Biochemist: The target is 3-dehydroquinate synthase from Tetragenococcus, possibly just one domain of it: MICCSKKIYQNVVFLDQTIVQQQIDEKLLDLQLLIKTGLVSDYSFLQRLFKSFPTRKQLQQSSFIAFVEDAIQLHQHYASIIASYGTTFEKAFYLTENGHLLSAHMKRLLGLLLQLFWNLELNDVTFQIKNFMLWLKKLGYLLELPATLSVGEYLEQVLTLQKEKSMLVLSDIGEIGYRQVADERTVINAIERYQKIISEI

The starting nanobody, numbered sequentially along its chain, is: QVQLVESGGGLVQAGGSLRLSCAASGSTFNIVSMGWYRQAPGKQRDFLAVINSRGRTNYADSVKGRFTISRDNAKNTAYLQMNSLKVEDTAVYYCAALQLGEDPSDYWGQGTQVTVSS

Structure prediction before any mutation:
């Protein structure tokens, strides 16, 4: 879905042409890209999304037109970072028994969220993660890891994949920072905290 | 392309201080962060500190309170002030820069040796 500035321009322009008439499931797919854009590159953009679409009902009744120009500009500067954030966790689903059965968009969503949880294990970023996850649930995103997923196998795939290229770490929400090699403990903690928060909301 | 040149390493007594510098040259306009890592013999390269283009800093727990990263944007130079040095801080110290592009690119300096004697 996300790779380079030329592709992002084409995707955003297409969304603008059809945004008002989209079905809710299509809107969730497009909003997922906008949420990732804010998380990775611009916290105020993320905050504006929350204020504009606090629930599924507002999302159903609204368009993304107010956000399109800003998203295009953010992707012009940050496309490569936006595209690569979360991809190690996403790719690990393809390589894991019963993880590969998730749809492409679910692999991207869960991969993004697990990398965010891992990021929060590494540095002292202030982010109300439980409120963020509750917001995603209220919008209608499916957030549970598959019940049949072998977490041990998934962990092994994440650790193997990141050996080739260490993972990106945000210095703060909306602010790219650095790369870091993931160790087993921080990845385990991220997965466990994710599952705990999903059980609580 | 980006070239990174470290300076300021050397021998220092435990409890002492050193300041490392990392000057970036070349096509530096899309550098989003500069940081410091270190590698002791037989060990993996460890993250120490980073400063991004907006001035936000992050530190490894092992150096919080002792090391300070800073940046001079006019000189494209990052600094690592290392205080209260311990023998365990002995390592080759590397500067790194993360640059935006089609894929995010890492650039590394050649490294500078820091040796802390007791």
């Amino acid at each position: 879905m996300i790779c380079c500035s030329k592709k992002i321009y084409q995707n955003v322009v297409f969304l603008d042409q059809t945004i008002v008439q989209q079905q809710i499931d299509e809107k969730l797919l497009d909003l997922q890209l906008l949420i990732k854009t804010g998380l990775v590159s611009d916290y105020s953009f993320l905050q504006r999304l929350f204020k504009s679409f606090p629930t599924r009902k507002q999302l159903q009744q609204s368009s993304f037109i107010a956000f399109v120009e800003d998203a295009i500009q953010l992707h012009q500067h940050y496309a490569s970072i936006i595209a690569s954030y979360g991809t190690t966790f996403e790719k690990a689903f393809y390589l894991t028994e019963n993880g590969h059965l998730l749809s492409a968009h679910m692999k991207r969503l869960l991969g993004l969220l697990l990398q965010l949880f891992w990021n929060l294990e590494l540095n002292d970023v202030t982010f109300q993660i439980k409120n963020f996850m509750l917001w995603l649930k209220k919008l209608g995103y499916l957030l549970e890891l598959p019940a049949t997923l072998s977490v041990g196998e998934y962990l092994e795939q994440v650790l193997t994949l990141q050996k080739e290229k260490s993972m990106l770490v945000l210095s703060d929400i909306g602010e790219i920072g650095y790369r870091q090699v993931a160790d087993e403990r921080t990845v385990i903690n991220a997965i466990e905290r994710y599952q705990k928060i999903i059980s609580e909301i | 392309q980006v070239q990174l040149v470290e300076s300021g390493g050397g021998l220092v007594q435990a409890g002492g201080s050193l300041r490392l510098s990392c000057a970036a040259s070349g096509s530096t306009f899309n550098i989003v962060s500069m940081g410091w890592y270190r590698q002791a013999p037989g060990k993996q390269r460890d993250f120490l500190a980073v400063i991004n283009s907006r001035g936000r800093t992050n530190y490894a727990d092992s150096v919080k309170g002792r090391f300070t990263i800073s940046r001079d944007n006019a000189k494209n130079t990052a600094y690592l002030q290392m205080n209260s040095l311990k023998v365990e801080d002995t390592a080759v110290y590397y500067c790194a820069a993360l640059q935006l592009g089609e894929d995010p690119s890492d650039y590394w300096g050649q490294g500078t040796q820091v040796t802390v004697s007791s």

Structural biologist: Every structure and binding outcome here is computed, and none is measured.

Biochemist: How does the nanobody fare with S33->H in CDR1 and L98->I in CDR3?

Structural biologist: It comes out far behind in the prediction. The binder's S33 hydrogen-bonds to the backbone of target G177, while its L98 only grazes target L168 and G177 through R179. The mutant has no reliable placement on the target. A histidine ring may be too bulky so near that backbone, but this pair cannot separate the two effects.

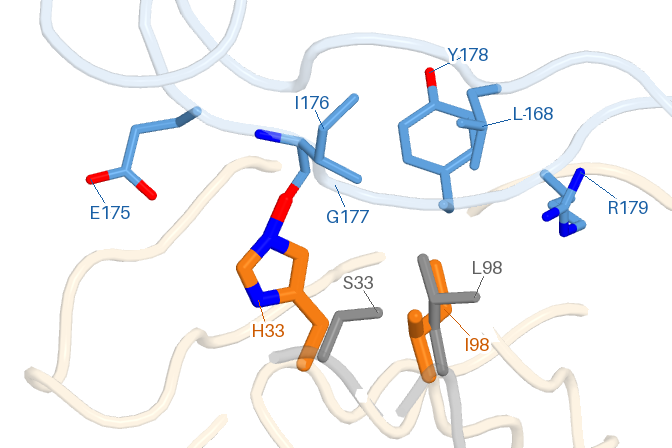
S33->H and L98->I near target L168 and E175 through R179, with old side chains gray, new ones orange and target residues blue. Dashes in these pictures mark polar contacts in a single prediction; some don't hold up in repeat predictions, and the text doesn't count them.

Biochemist: What about S33->M alone?

Structural biologist: By the model, it is much less likely to bind, and no convincing complex forms. Methionine is longer than serine and lacks the hydroxyl that can bond to target G177, so either size or lost polarity could be responsible.

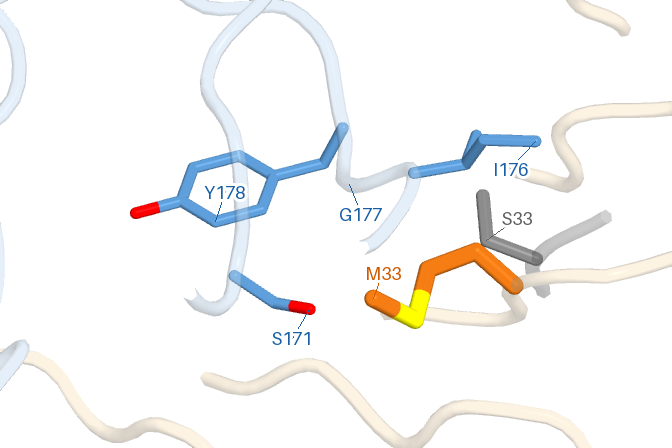
S33->M beside target S171, I176, G177 and Y178.

Biochemist: And S33->D with D106->N in CDR3?

Structural biologist: That mutant falls far behind in the prediction, with no dependable pose. Aspartate cannot normally donate a hydrogen bond as serine does, and asparagine removes the charge behind D106's salt bridge with target R179. Either could be costly.

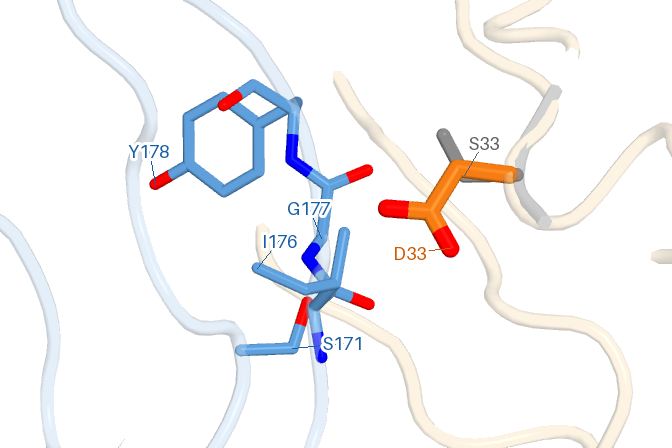
S33->D laid onto the parent's pose, near target S171, I176, G177 and Y178.

Biochemist: In CDR2, what do V50->L and N52->R do?

Structural biologist: They make binding much less likely, by the model. In the parent sequence, V50 rests against target Y178 and N52 hydrogen-bonds to target E175. Arginine might seem a good partner for glutamate, yet the mutant finds no settled position. Both replacements are larger, so crowding is plausible.

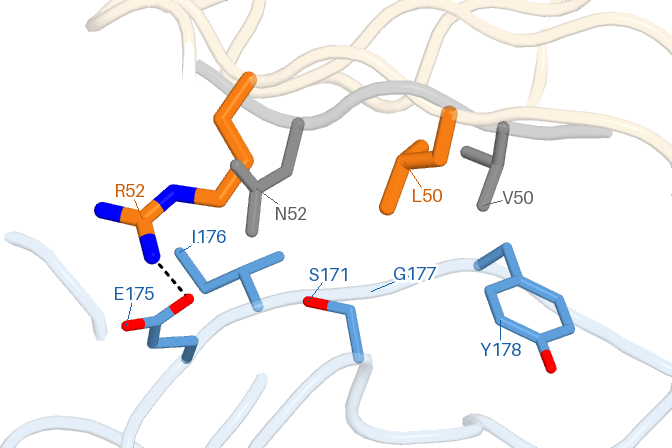
V50->L and N52->R near target S171 and E175 through Y178.

Biochemist: How about V32->L in CDR1 with L100->F in CDR3?

Structural biologist: The prediction puts it far behind. Binder V32 only brushes target I176, while L100 lies against Y78 and I81 on a target helix. Both mutations add hydrophobic bulk, perhaps more than there is room for, and the model cannot place the mutant with any certainty.

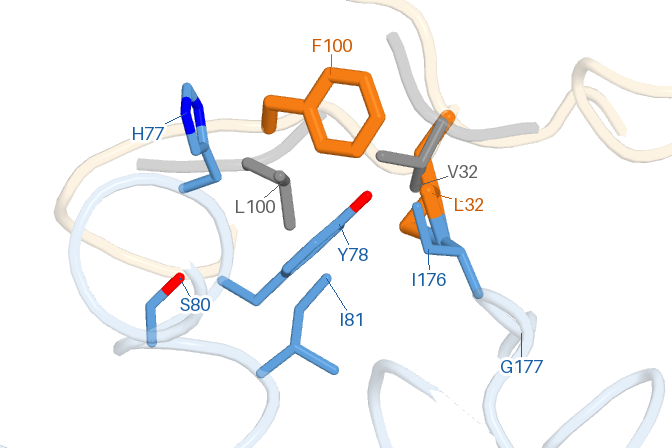
V32->L and L100->F near target H77, Y78, S80, I81, I176 and G177.

Biochemist: What happens with S53->R in CDR2 and P104->D in CDR3?

Structural biologist: It comes out about level in the prediction, so the parent sequence stays. Neither residue at 53 makes a lasting contact. Proline 104 sits against target S80 and I81, with a backbone hydrogen bond to R179. Aspartate instead bonds to S80 through its backbone and forms salt bridges with target K165 and R179. Meanwhile, binder R56 gains a bond to the target's S171 backbone but loses its salt bridge with E175. The gains and losses may cancel.

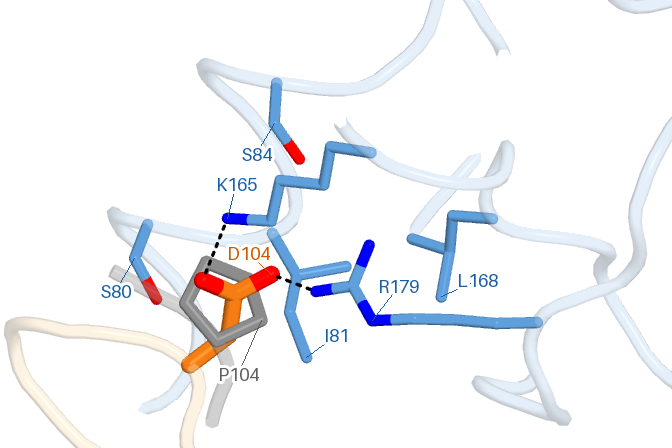
P104->D among target S80, I81, S84, K165, L168 and R179.

Biochemist: And S33->E together with N58->D in CDR2?

Structural biologist: This mutant is far less likely to bind, by the model, and its placement is uncertain. Binder N58 hydrogen-bonds to both the side chain and backbone of target S171, and nestles against S171 and Y178. Aspartate keeps that shape but loses the amide donor. Both mutations also bring negative charge toward a stretch carrying target D172 and E175, which may repel them.

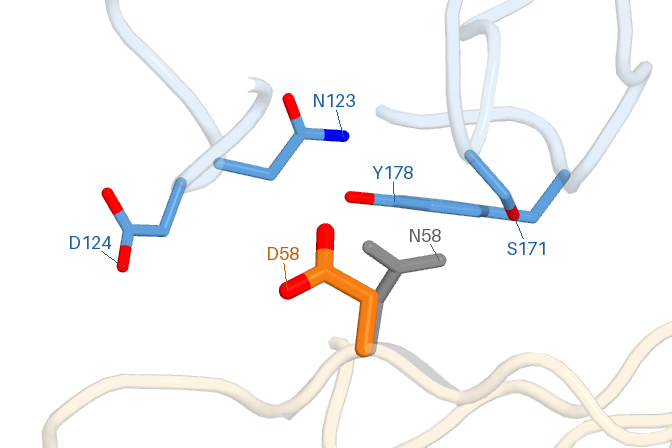
N58->D laid onto the parent's pose, near target N123, D124, S171 and Y178.

Biochemist: What about S33->T and N58->H at the same positions?

Structural biologist: It comes out behind in the prediction, though by a smaller margin, and still lacks a trustworthy pose. Threonine keeps a hydroxyl and histidine can donate a hydrogen bond, but both add bulk. The parent's bonds to target G177 and S171 may need a precise fit.

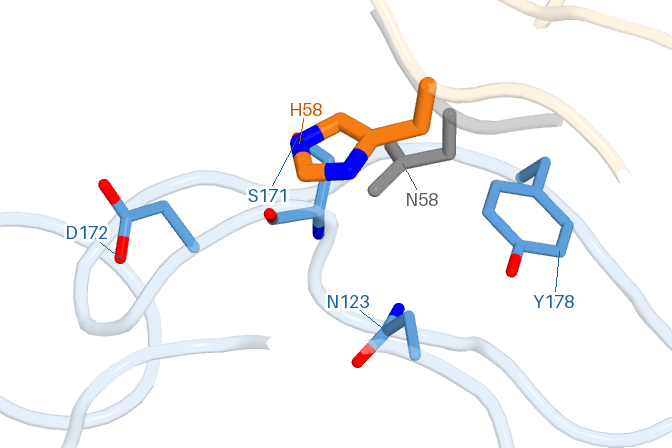
N58->H near target N123, S171, D172 and Y178.

Biochemist: And N58->F alone?

Structural biologist: Binding becomes much less likely, by the model, with no clear docking position. Phenylalanine could in principle stack with target Y178, but its large ring cannot replace the amide's hydrogen bonds to S171. This single mutation suggests that N58 matters in its own right.

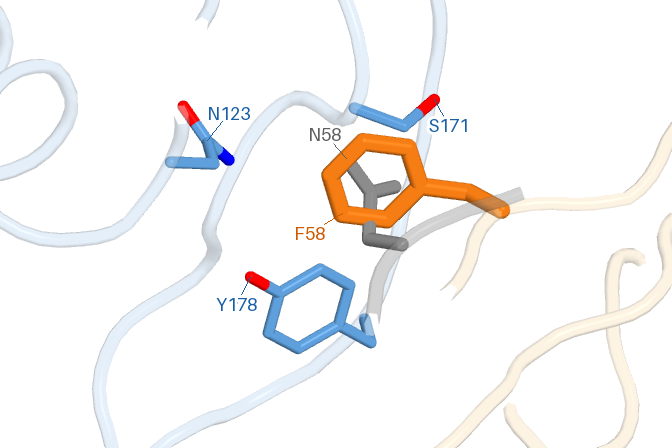
N58->F near target N123, S171 and Y178.

Biochemist: What does V32->D with P104->S give?

Structural biologist: It comes out far ahead in the prediction and becomes the parent sequence. Binder D32 only skims target I176, as valine did. Serine 104 gives up proline's nonpolar contacts for a backbone hydrogen bond to target S80, and also bonds to R179. Elsewhere, binder V50 meets target G177, while N52 and R54 bond to the backbones of target I176 and S41, respectively. Replacing proline frees a backbone NH and may let the loop settle, but the aspartate mutant had that freedom too, and neither mutation can be credited alone.

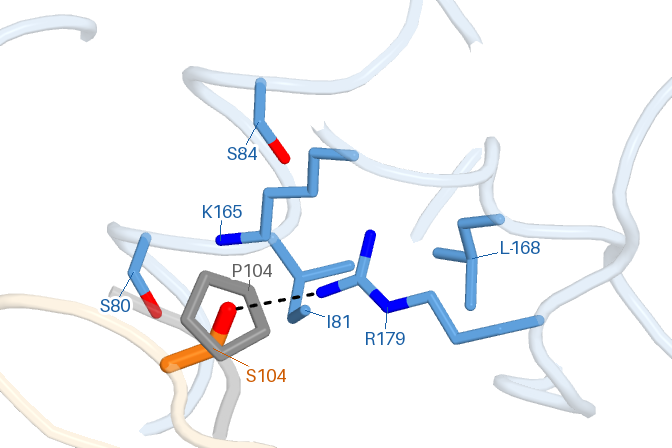
P104->S among target S80, I81, S84, K165, L168 and R179.

Biochemist: On that parent, how do L100->A and S105->K in CDR3 fare?

Structural biologist: The mutant is more likely to bind, by the model, and both mutations carry forward. Leucine 100 touched target Y78, I81 and I176, whereas alanine keeps only Y78. Position 105 has no consistent contact either way. Binder G101 gains a backbone-to-backbone hydrogen bond with target H77, and L98 now meets I176. R54 leans on target E175 but loses its bonds to S41 and Y78, and V50 leaves G177. A smaller residue at 100 may let the loop approach the helix, though the lysine could contribute too.

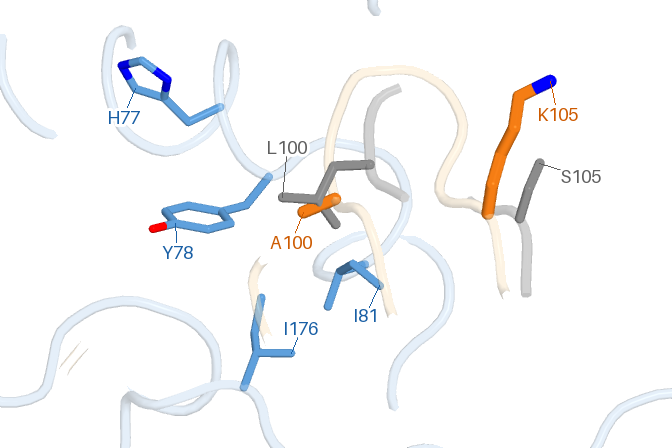
L100->A and S105->K with target H77, Y78, I81 and I176.

Biochemist: What about L98->R?

Structural biologist: The prediction leaves it far behind, without a credible complex. In the parent sequence, L98 sits against target I81 and I176. Arginine would put a long, charged side chain into that greasy spot, close to the target's own R179, which probably explains the drop.

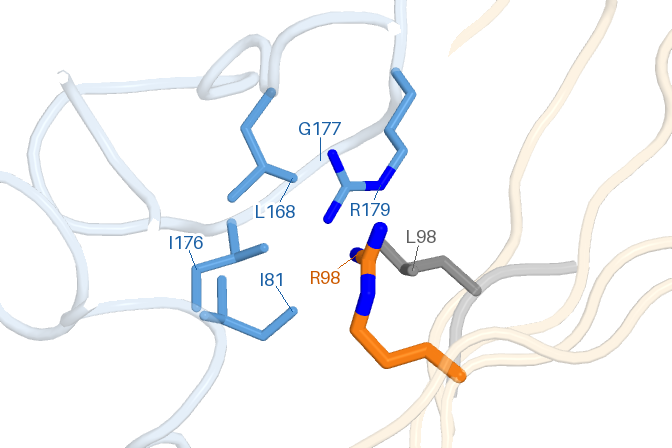
L98->R near target I81, L168, I176, G177 and R179.

Biochemist: And L98->I by itself?

Structural biologist: That comes out ahead in the prediction and becomes the parent sequence. Isoleucine keeps the contact with target I176 and trades I81 for R179. It is still hydrophobic, and its earlier branch point may fit better against the target strand. This hints that histidine was the trouble when the same mutation accompanied S33->H, although the parent was different then.

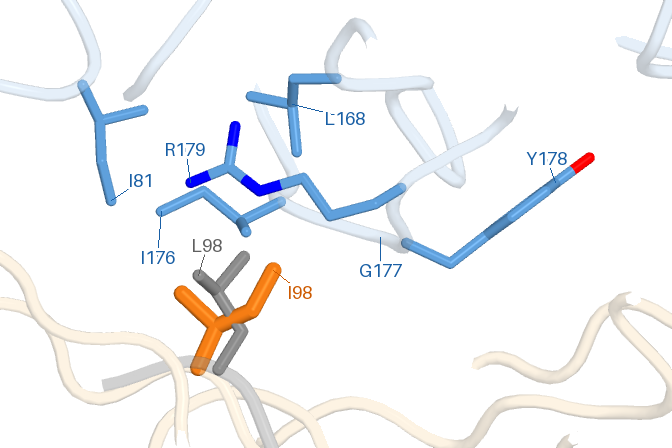
L98->I near target I81, L168 and I176 through R179.

Biochemist: How do G101->N and D106->E in CDR3 do?

Structural biologist: Together they make binding less likely, by the model. Glutamate 106 keeps aspartate's contact and salt bridge with target R179. Asparagine 101 touches target H77 but loses glycine's backbone bond to it. Binder E102 also loses its backbone bond with target S80, and S104 comes away from I81. The loop may need glycine's flexibility, though the longer acid could also shift it.

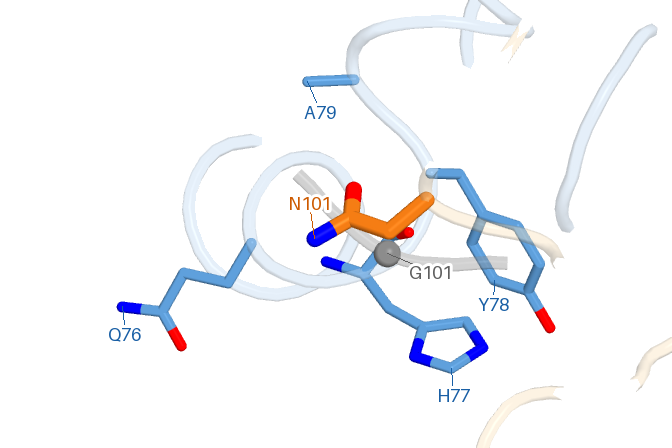
G101->N beside target Q76, H77, Y78 and A79.

Biochemist: What about V50->F with N52->R?

Structural biologist: It lands far behind in the prediction and has no well-defined pose. The parent's V50 lies against target Y178, and N52 bonds to E175 and the I176 backbone. Both mutants with arginine at 52 fare poorly, but each also enlarges position 50, so the cause remains ambiguous.

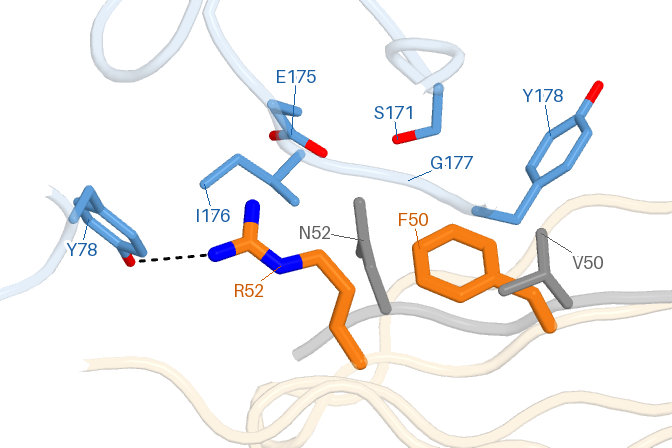
V50->F and N52->R near target Y78, S171 and E175 through Y178.

Biochemist: And R54->H in CDR2?

Structural biologist: By the model, it is about as likely to bind as the parent sequence, which is retained. Histidine still rests against target E175 but lacks arginine's salt bridge. That bridge seems dispensable, perhaps because binder N52 and R56 also engage E175 in the parent.

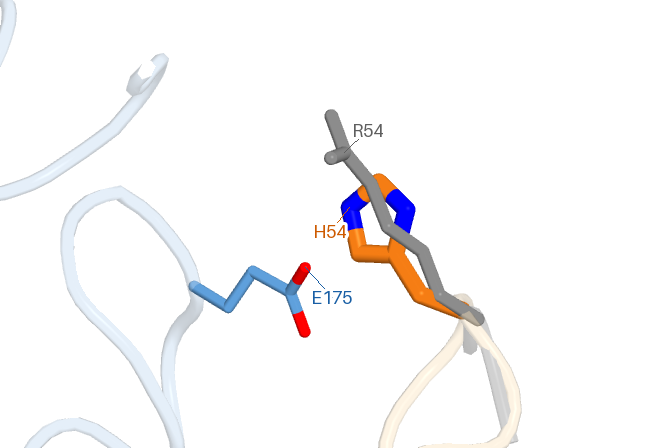
R54->H beside target E175.

Biochemist: What does S33->Y do?

Structural biologist: It drops far behind in the prediction, and the model cannot settle on a complex. Tyrosine has a hydroxyl, but at the end of a large ring, probably too far out to reproduce serine's bond to the target's G177 backbone.

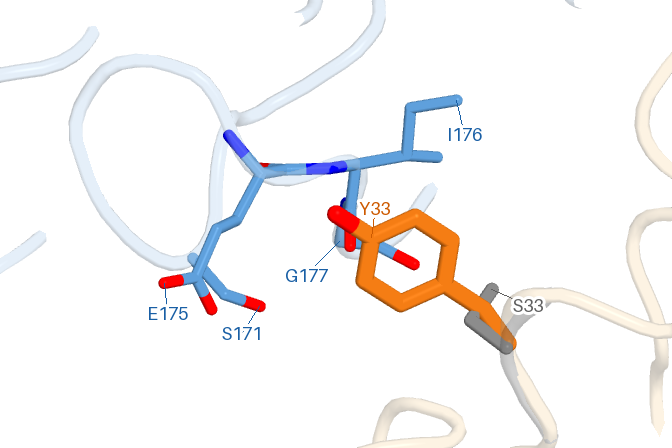
S33->Y laid onto the parent's pose, near target S171, E175, I176 and G177.

Biochemist: And S33->N?

Structural biologist: It is much less likely to bind, by the model. Asparagine does dock, bonding to the backbones of target I176 and G177 and touching I176. However, binder N52 loses its bond to I176, I98 loses contact with that residue, and R54 no longer rests against E175. Even a modestly larger side chain seems to disturb its neighbours, despite making good contacts itself.

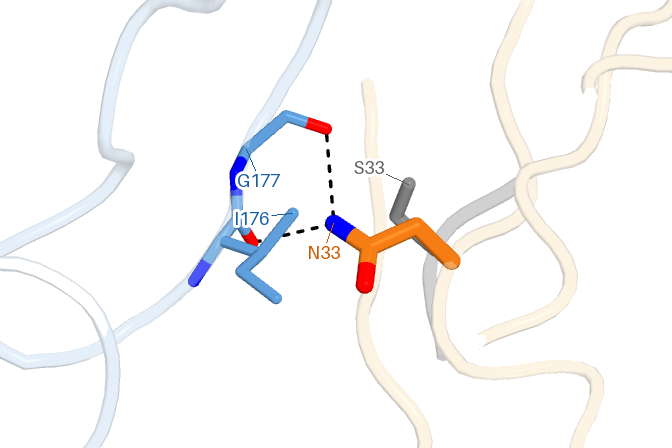
S33->N beside target I176 and G177.

Biochemist: Which sequence stands best overall?

Structural biologist: The one carrying V32->D, L98->I, L100->A, P104->S and S105->K. It comes out far ahead of the start in the prediction, with a confidently modelled interface: QVQLVESGGGLVQAGGSLRLSCAASGSTFNIDSMGWYRQAPGKQRDFLAVINSRGRTNYADSVKGRFTISRDNAKNTAYLQMNSLKVEDTAVYYCAAIQAGEDSKDYWGQGTQVTVSS

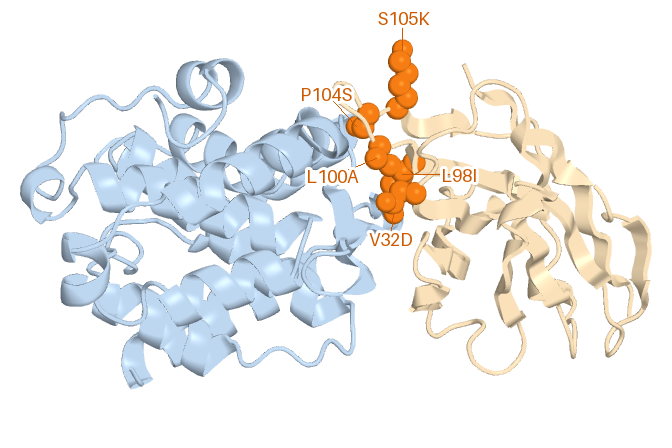
The whole final complex, with the target pale blue, the binder pale orange and side chains that differ from the start as orange spheres.

Biochemist: So what does this target want from a binder?

Structural biologist: The predictions favor a close fit along the target's S171 to R179 stretch, with compact polar residues bonding to it. These are binder S33 at the G177 backbone, N52 at E175 and the I176 backbone, and N58 at S171. Binder V50 and framework F47 cover target Y178, framework Y37 bonds to the R179 backbone, and a hydrophobic residue at 98, preferably isoleucine, meets I176 and R179. Binder R56 pairs with target D172 and E175, and an acid at 106 pairs with R179, while position 54 tolerates histidine.

Against the target's H77 to I81 helix, they favor a CDR3 with small side chains, A100, G101 and S104, and backbone bonds from G101 and E102. Binder D32, which ends up against target I176, and K105 belong to the best design, but their own contributions are unresolved.

They disfavor replacing S33, an aromatic ring at 58 and arginine at 98. Extra bulk at 50 and 52, or at 100 and 101, also looks unwise, though that evidence comes only from paired mutations.